Side-chain replacements in a nanobody designed against a DUF3303 domain-containing protein

The target was a DUF3303 domain-containing protein from a Deltaproteobacteria bacterium.

Target sequence: MLFHIQATHSYETCLANDPEKKKILRDALKSAEQKGVKIHNLVSSRPAHTLWMIVEAETFEAIDEMFEPIRAMTDAVINPVMALPAS

Starting nanobody and first template, numbered sequentially along the chain: QVQLQESGGGLVQAGGSLRLSCAASGTIDDVLRTGWYRQAPGKERELVASITDYGGTEYADSVKGRFTISRDNAKNTVYLQMNSLKPEDTAVYYCAVLSLFESPYFSVKTYWGQGTQVTVSS

Here is the predicted structure of the unmutated complex.
């Protein structure tokens, strides 16, 4: 099942200026597939304080577990999505 | 700029074996997974096998039990052992590496090889 994830961090949790928080996020992203979340694409915008992902997982619980280390640092919007057949 | 080079393709009789290798021209940091994809004439590119940084593997149903993906961490090389080859396995095989980047901010990039032809004759 494909999901679109938008994760925004606040000015109080700005990752660009906090190496410790960046490491926590990097480690969460690197471990995603071990938790059953396959990352297809990831992009980000520093001005928007936001990253976007297309991921694949069998359950929402897998995504929830992936986000556990960063839950206090981001506000996530997570939607199930479908790929269109023409690419 | 890092580039991927596939090797080990060629012509083989049905029932035979080939071993594909994928090597990078430099260091790729924060690899999330490495995969083998294939594209036959008139078909879309499809995943054949992948291996994560943690050693988890995934296989297309059509190759399970016949193909094995592995990684040699010392050589930074990923292999695809293809056994019991069938004419339906004929395709161009591509290596792809998905890498996590932190600059200017988090993103992923896929590095693709140029492909190696595998032809299985009956």
């Amino acid at each position: 099942m494909l999901f679109h994830i938008q994760a925004t961090h606040s000015y109080e949790t700005c990752l660009a200026n906090d190496p410790e928080k960046k490491k926590i996020l990097r480690d969460a992203l690197k471990s995603a597939e071990q938790k059953g979340v396959k990352i297809h694409n990831l992009v980000s915008s520093r001005p928007a304080h936001t990253l976007w992902m297309i991921v694949e997982a069998e359950t929402f619980e897998a995504i929830d577990e992936m986000f556990e280390p960063i839950r206090a640092m981001t506000d996530a919007v997570i939607n199930p999505v479908m790929a269109l057949p023409a690419s | 700029q890092v580039q991927l080079q596939e090797s080990g393709g060629g012509l083989v009789q049905a029932g035979g074996s080939l071993r594909l290798s994928c090597a990078a021209s430099g260091t790729i940091d924060d690899v999330l997974r490495t995969g083998w994809y294939r594209q036959a004439p008139g078909k879309e590119r499809e995943l054949v096998a992948s291996i994560t940084d943690y050693g988890g593997t995934e296989y297309a149903d059509s190759v399970k039990g016949r193909f094995t993906i592995s990684r040699d961490n010392a050589k930074n090389t990923v292999y695809l052992q293809m056994n019991s080859l069938k004419p339906e396995d004929t395709a161009v095989y591509y290596c792809a590496v998905l890498s996590l980047f932190e600059s200017p901010y988090f993103s992923v990039k896929t590095y693709w090889g140029q492909g190696t032809q595998v032809t299985v004759s009956s």

All structures and binding outcomes described here were computed, and none was measured in an assay.

(1) The first mutant combined Tyr54 to Phe, Leu98 to Gly, Pro104 to Glu and Phe106 to Tyr, and was predicted to bind much more weakly than the template. No reliable bound structure emerged. In the template, CDR3 residue Phe106 lay against target Leu25, Arg26 and Leu29. A hydroxyl may have been unwelcome beside those leucines, although the other replacements could equally have been responsible.

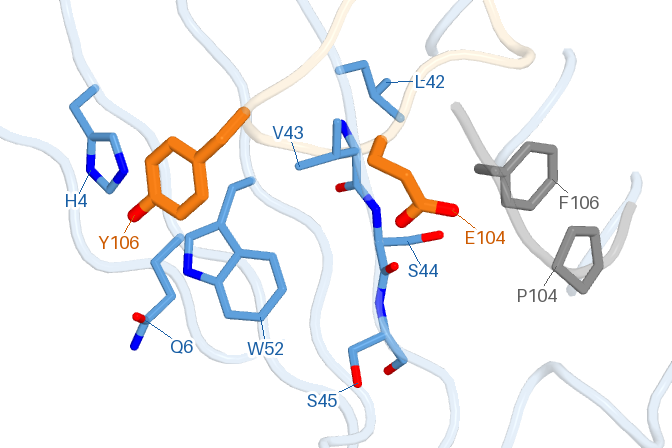
Phe106 to Tyr and Pro104 to Glu, laid onto the template's pose near target Leu42, Val43 and Ser44, with old side chains gray, new ones orange and target residues blue. Each close-up shows one of several predicted models, with close polar atoms joined by dashes; some don't hold up in repeat predictions, and the text doesn't count them.

(2) Replacing Leu98 with Ile, Phe106 with Asn and Ser107 with Val gave a mutant predicted to bind far more weakly. Its position on the target was uncertain. Ser107 had rested on target Leu42, while Leu98 only grazed target Ile39. Small, polar asparagine probably could not cover the leucines on the target helix as Phe106 had.

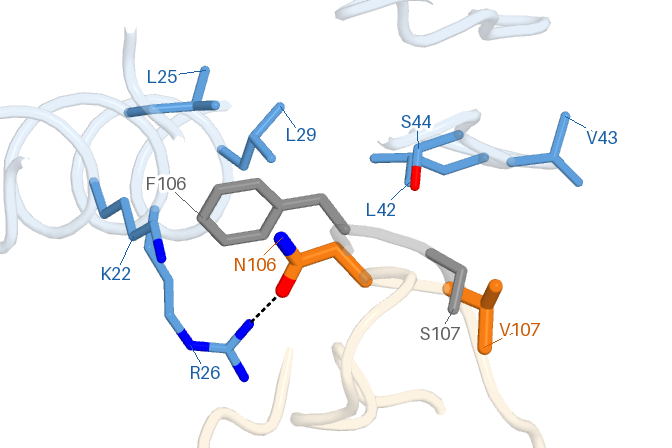
Phe106 to Asn and Ser107 to Val, with target Leu25, Arg26, Leu29 and Leu42.

(3) With Arg33 to Gly, Glu58 to Tyr, Leu98 to Ala and Tyr105 to Leu, the nanobody was predicted to bind much more weakly. It could not be placed convincingly. Arg33 in CDR1 had formed a salt bridge with target Glu33 and a hydrogen bond to the backbone of target Ile39, while Glu58 in CDR2 had paired with target Lys38. Removing these complementary charges was a plausible cause.

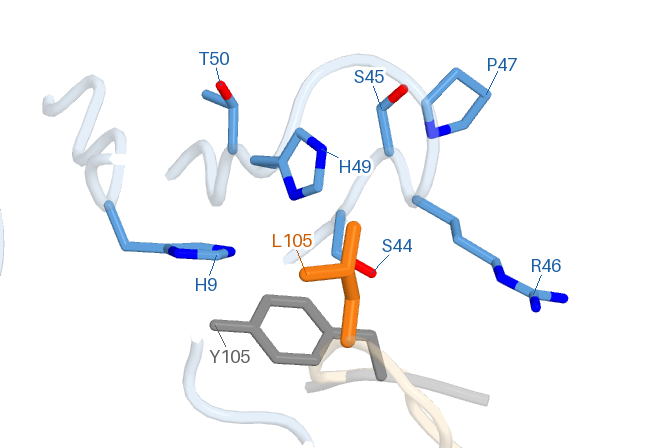
Tyr105 to Leu, with target Ser44, Ser45 and Arg46.

(4) The mutant carrying Gly56 to Val, Phe106 to Trp and Val108 to Thr was predicted to bind more tightly, and became the template. Val56 in CDR2 met target Glu33 and Gln34, where glycine had made no lasting contact. Trp106 retained the phenylalanine's contacts, reached target Lys22 and added a backbone-to-backbone hydrogen bond with target Ser44. Thr108 kept the backbone pairing with target Leu42, and its hydroxyl also bonded to that residue's backbone. Broader packing and extra hydrogen bonds along the target strand probably outweighed some packing lost elsewhere, though no replacement could be credited alone.

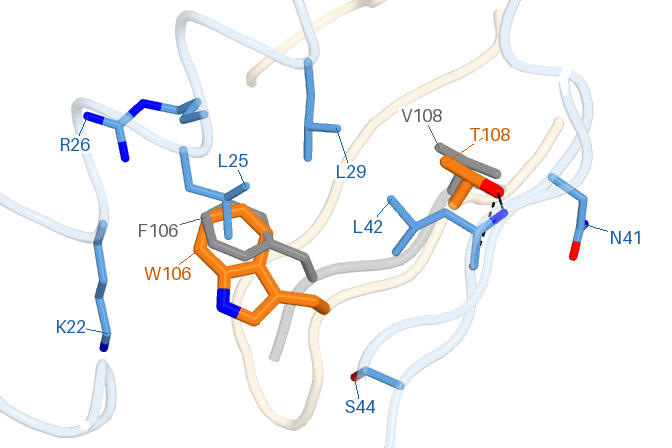
Phe106 to Trp and Val108 to Thr, with target Lys22, Leu25, Leu29, Leu42 and Ser44.

(5) Leu32 to Val, Leu98 to Met, Leu100 to Gly and Tyr105 to Arg together yielded a mutant predicted to bind far more weakly. The modelled complex was unreliable. Leu32 had touched target Lys30 and Ile39, and Leu100 had covered target Arg26 and Leu29, so shortening both may have left gaps. Arg105 also put a positive charge where tyrosine had rested against target Arg46.

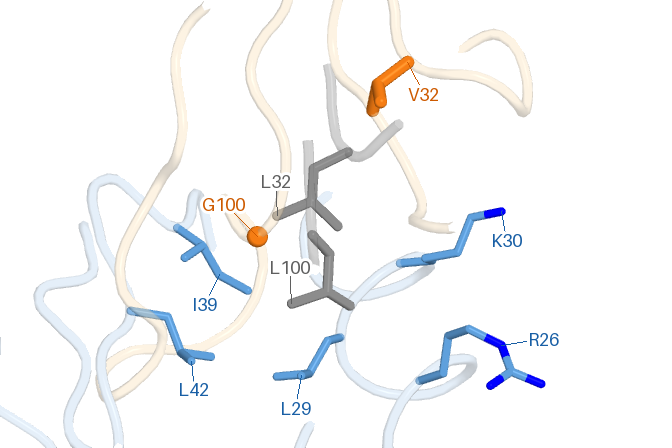
Leu32 to Val and Leu100 to Gly, superimposed on the template's pose beside target Arg26, Leu29, Lys30 and Ile39.

(6) After Tyr54 to Trp, Trp106 to Leu and Thr108 to Gln, the nanobody was predicted to bind much more weakly. No dependable arrangement was found. Leucine offered less surface than tryptophan for the patch around target Leu25 and Leu29, and the longer glutamine may have been unable to reproduce threonine's short-range bond to the backbone of target Leu42.

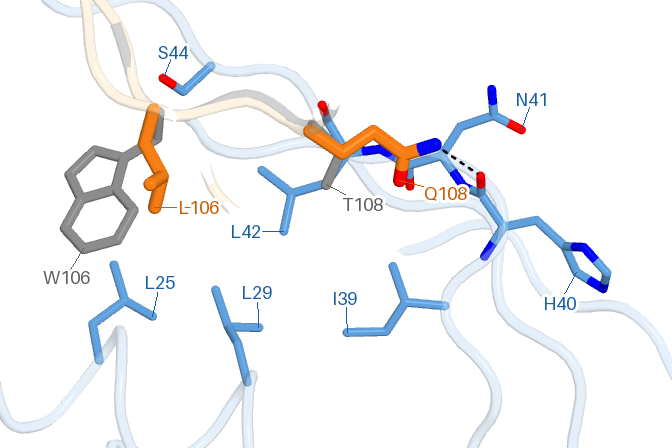
Trp106 to Leu and Thr108 to Gln, with target Leu25, Leu29, Leu42 and Ser44.

(7) A mutant with Ile28 to Thr, Asp30 to Asn, Leu98 to Phe and Ser103 to Glu was predicted to bind more tightly, and took over as the template. Phe98 settled against target Ile39 and His40, which leucine had only brushed. Glu103 formed salt bridges with target Lys22 and Arg46, where serine had no persistent partner. These gains apparently offset the loss of Asp30's salt bridges to target Arg26 and Lys30. Position 28 made no stable contact before or after.

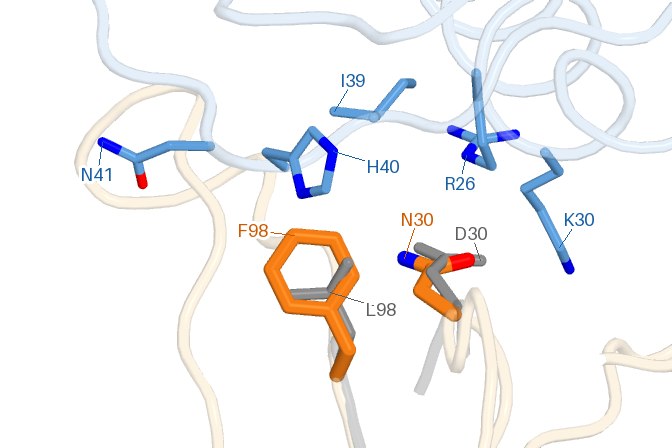
Asp30 to Asn and Leu98 to Phe, with target Arg26, Lys30, Ile39 and His40.

(8) The replacements Arg33 to Gly, Tyr105 to Ser, Ser107 to Ile and Thr108 to Tyr produced a mutant predicted to bind far more weakly. It had no credible bound position. Tyr105 and Ser107 had made only marginal contact, so the likelier causes were the loss of Arg33's salt bridge to target Glu33 and of Thr108's side-chain hydrogen bonds at target Asn41 and Leu42.

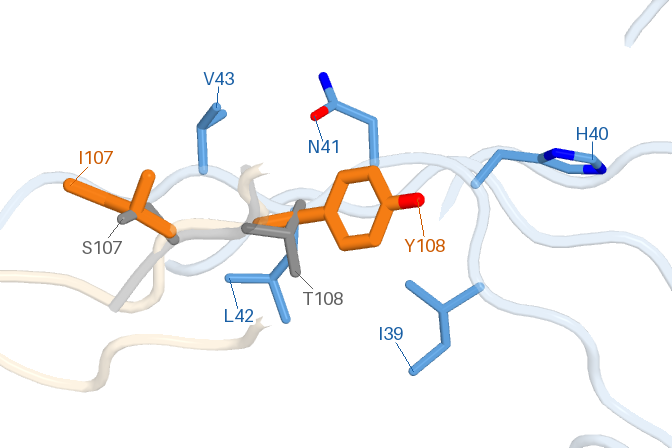
Thr108 to Tyr and Ser107 to Ile, laid onto the template's pose beside target Asn41, Leu42 and Val43.

(9) Changing Asn30 to Arg, Leu32 to Ile and Tyr54 to Val gave a nanobody predicted to bind more weakly. Arg30 lay against target Arg26, bringing like charges together. Ile32 lost leucine's contact with target Lys30, and Val54 kept target Gln34 but not Ser31. Repulsion and thinner packing presumably outweighed a new salt bridge between binder Asp53 and target Lys30.

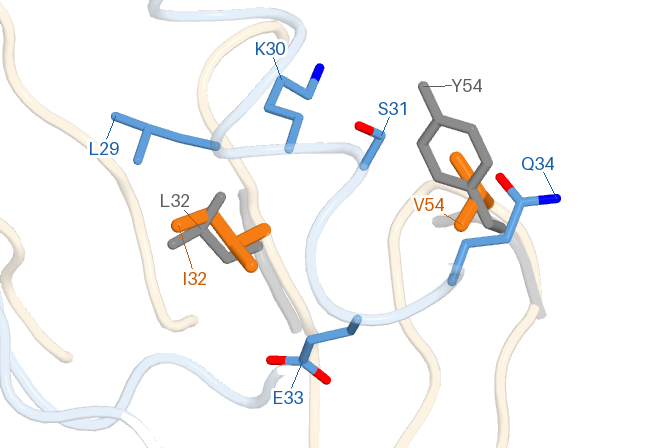
Tyr54 to Val and Leu32 to Ile, with target Lys30, Ser31, Glu33 and Gln34.

(10) The mutant bearing Phe98 to Leu, Leu100 to Ile and Ser107 to Leu was predicted to bind much more weakly. Leu98 again only skimmed target Ile39 and His40, and binder Glu103 lost its salt bridge to target Arg46. Ile100 still rested on target Leu29, and position 107 remained marginal. These modest changes did not fully explain so large a decline.

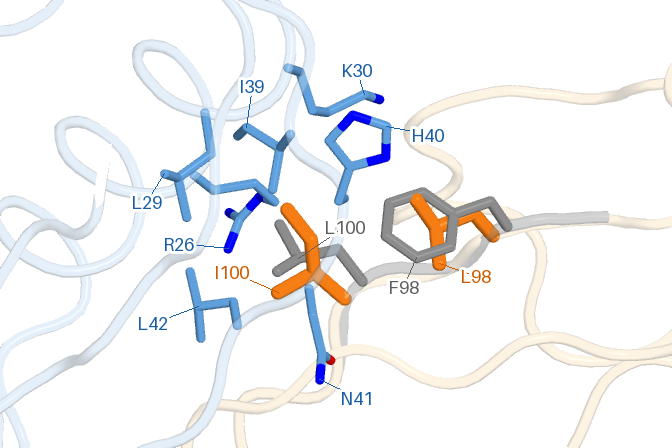
Leu100 to Ile and Phe98 to Leu, with target Leu29, Ile39 and His40.

(11) When Phe98 to Leu was combined with Trp106 to Glu and Thr108 to Leu, the nanobody was predicted to bind far more weakly. Neither Leu98 nor Glu106 held on to the target, and binder Arg33 lost its bond to the backbone of target Ile39. Leu108 preserved the backbone pairing with target Leu42 but had no hydroxyl to offer. A charged side chain seemed a poor substitute for tryptophan on a partly hydrophobic patch.

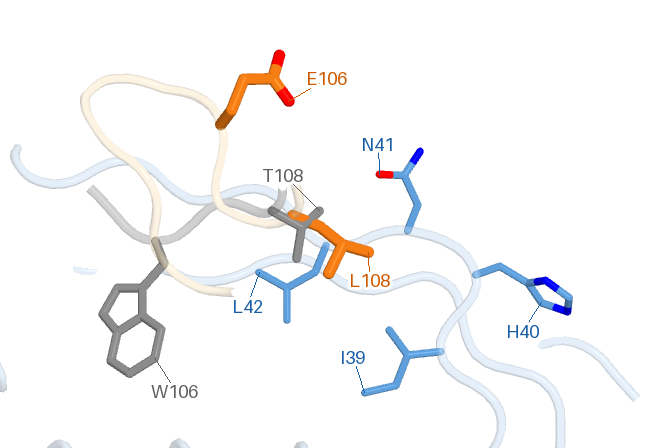
Trp106 to Glu and Thr108 to Leu near target Asn41 and Leu42, with the template laid onto the mutant's pose.

(12) Thr52 to Asn, Phe98 to Ile, Glu103 to Tyr and Thr108 to Trp made a mutant that was predicted to bind much more weakly. Its placement was unresolved. Thr52 had touched target Glu33, and Tyr103 could not reproduce the salt bridges to target Lys22 and Arg46. Isoleucine at 98 and bulky tryptophan at 108 may also have fitted the target strand poorly.

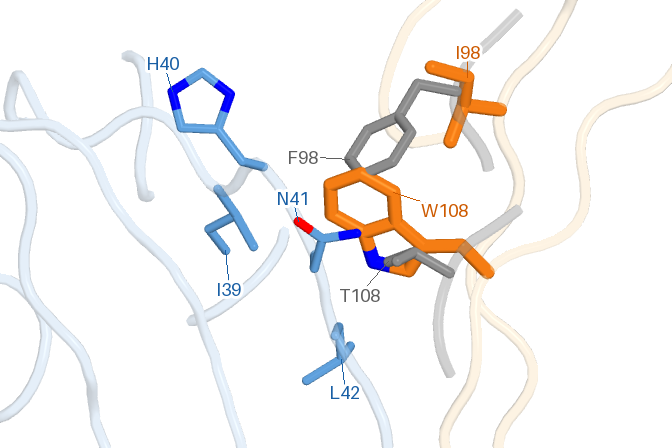
Thr108 to Trp and Phe98 to Ile, with target Ile39, His40, Asn41 and Leu42.

(13) With Tyr54 to Glu, Ser99 to Leu and Tyr105 to Gly, the mutant was predicted to bind more tightly, and it became the template. Glu54 kept tyrosine's contacts with target Ser31 and Gln34, while neighbouring binder Asp53 gained a salt bridge to target Lys30. Position 99 made no lasting contact, and position 105 remained peripheral. Extra negative charge may have suited the lysine-rich helix, but the same bridge had appeared in mutants predicted to bind more weakly, so the contacts explained the gain only in part.

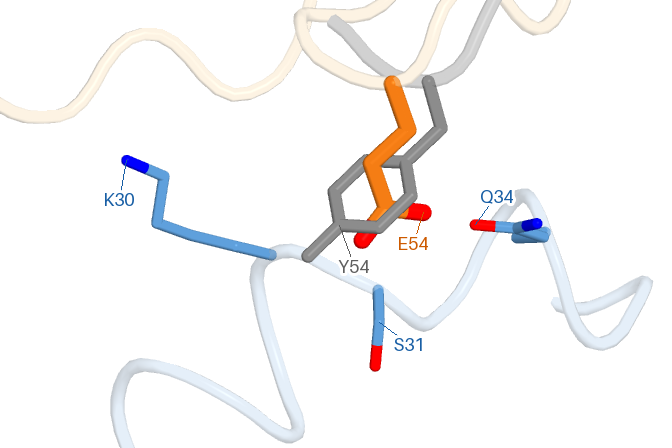
Tyr54 to Glu, with target Lys30, Ser31 and Gln34.

(14) The combination of Asp53 to Trp, Leu100 to Met and Glu102 to Leu was predicted to bind more weakly. Trp53 lay against target Lys30 and hydrogen-bonded to its backbone, while Met100 and Leu102 both met target Arg26. The salt bridges from Asp53 to target Lys30 and from Glu102 to target Arg26 were gone, however, suggesting that packing against these basic residues did not make up for pairing with their charges.

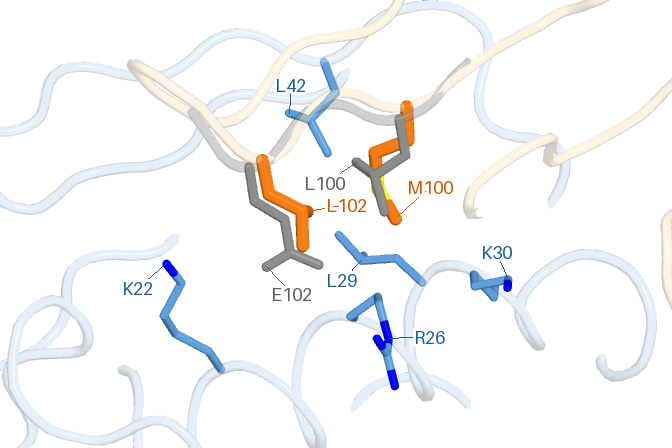
Leu100 to Met and Glu102 to Leu, with target Arg26, Leu29 and Lys30.

(15) A nanobody with Phe98 to Trp, Glu102 to Met and Ser107 to Gly was predicted to bind far more weakly. Trp98 reached the same target residues as phenylalanine, Ile39 and His40. Met102 touched target Arg26 without a salt bridge, and binder Thr108 lost its hydrogen bond to target Asn41. The missing charge pair probably contributed, and glycine may have loosened CDR3 beside the target strand.

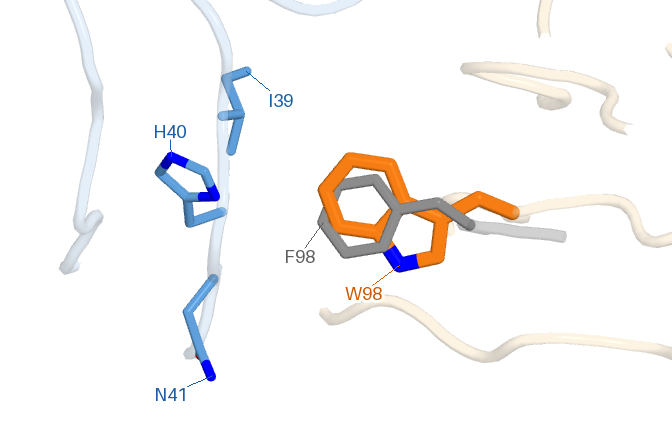
Phe98 to Trp, with target Ile39, His40 and Asn41.

(16) Replacing Leu32 with Gln, Glu54 with Tyr and Leu100 with Phe gave a mutant predicted to bind much more weakly. No trustworthy complex was obtained. Tyrosine had been accommodated at 54 in earlier templates, which pointed tentatively to the other replacements. Polar Gln32 may have packed poorly on target Lys30, and Phe100 may have crowded target Leu29.

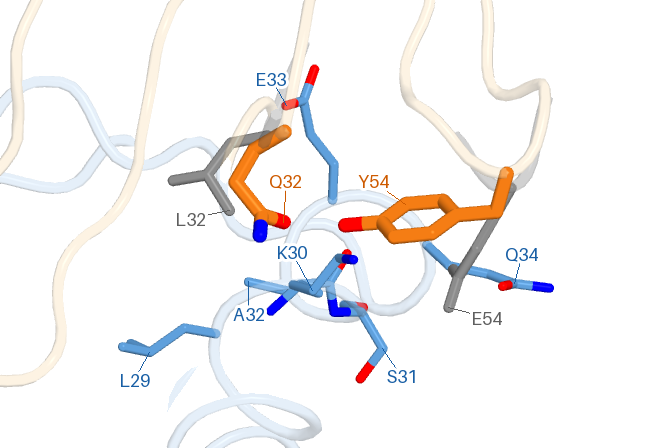
Glu54 to Tyr and Leu32 to Gln, superimposed on the template's pose near target Lys30, Ser31 and Gln34.

The best design was mutant 13, which also carried the replacements from mutants 4 and 7. It was predicted to bind much more tightly than the starting nanobody, and its modelled interface was of moderate confidence.

Final sequence: QVQLQESGGGLVQAGGSLRLSCAASGTTDNVLRTGWYRQAPGKERELVASITDEGVTEYADSVKGRFTISRDNAKNTVYLQMNSLKPEDTAVYYCAVFLLFEEPGWSTKTYWGQGTQVTVSS

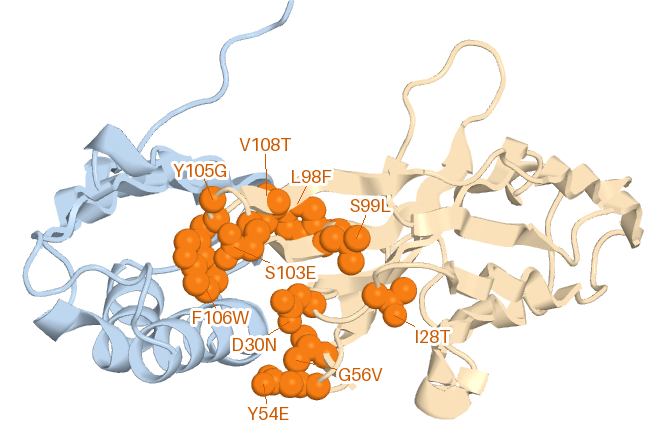
The final complex, with the target pale blue, the binder pale orange and side chains that differ from the start shown as orange spheres.

Because replacements always came in groups, the preferences at single positions remained inferences. The predictions favored a binder that gripped both a target helix and the adjacent strand. On the helix, they favored a large aromatic side chain, Trp106, across target Lys22, Leu25, Arg26 and Leu29, supported by Leu100 and Leu32, with Val56 against target Glu33 and Gln34. Along the strand, they favored Phe98 on target Ile39 and His40, a small hydroxyl-bearing Thr108 at target Asn41 and Leu42, and backbone pairing from binder positions 106 and 108.

Around this core, the predictions favored complementary charges: binder Asp53, Glu102 and Glu103 facing target Lys30, Arg26 and Lys22 respectively, Glu58 facing target Lys38, and Arg33 facing target Glu33. They weighed against positive charge near target Arg26, uncharged residues at 102, smaller or charged residues at 106, and bulky residues at 108. Every mutant that replaced Leu32, Arg33, Leu100 or Ser107 was also predicted to bind more weakly than its template.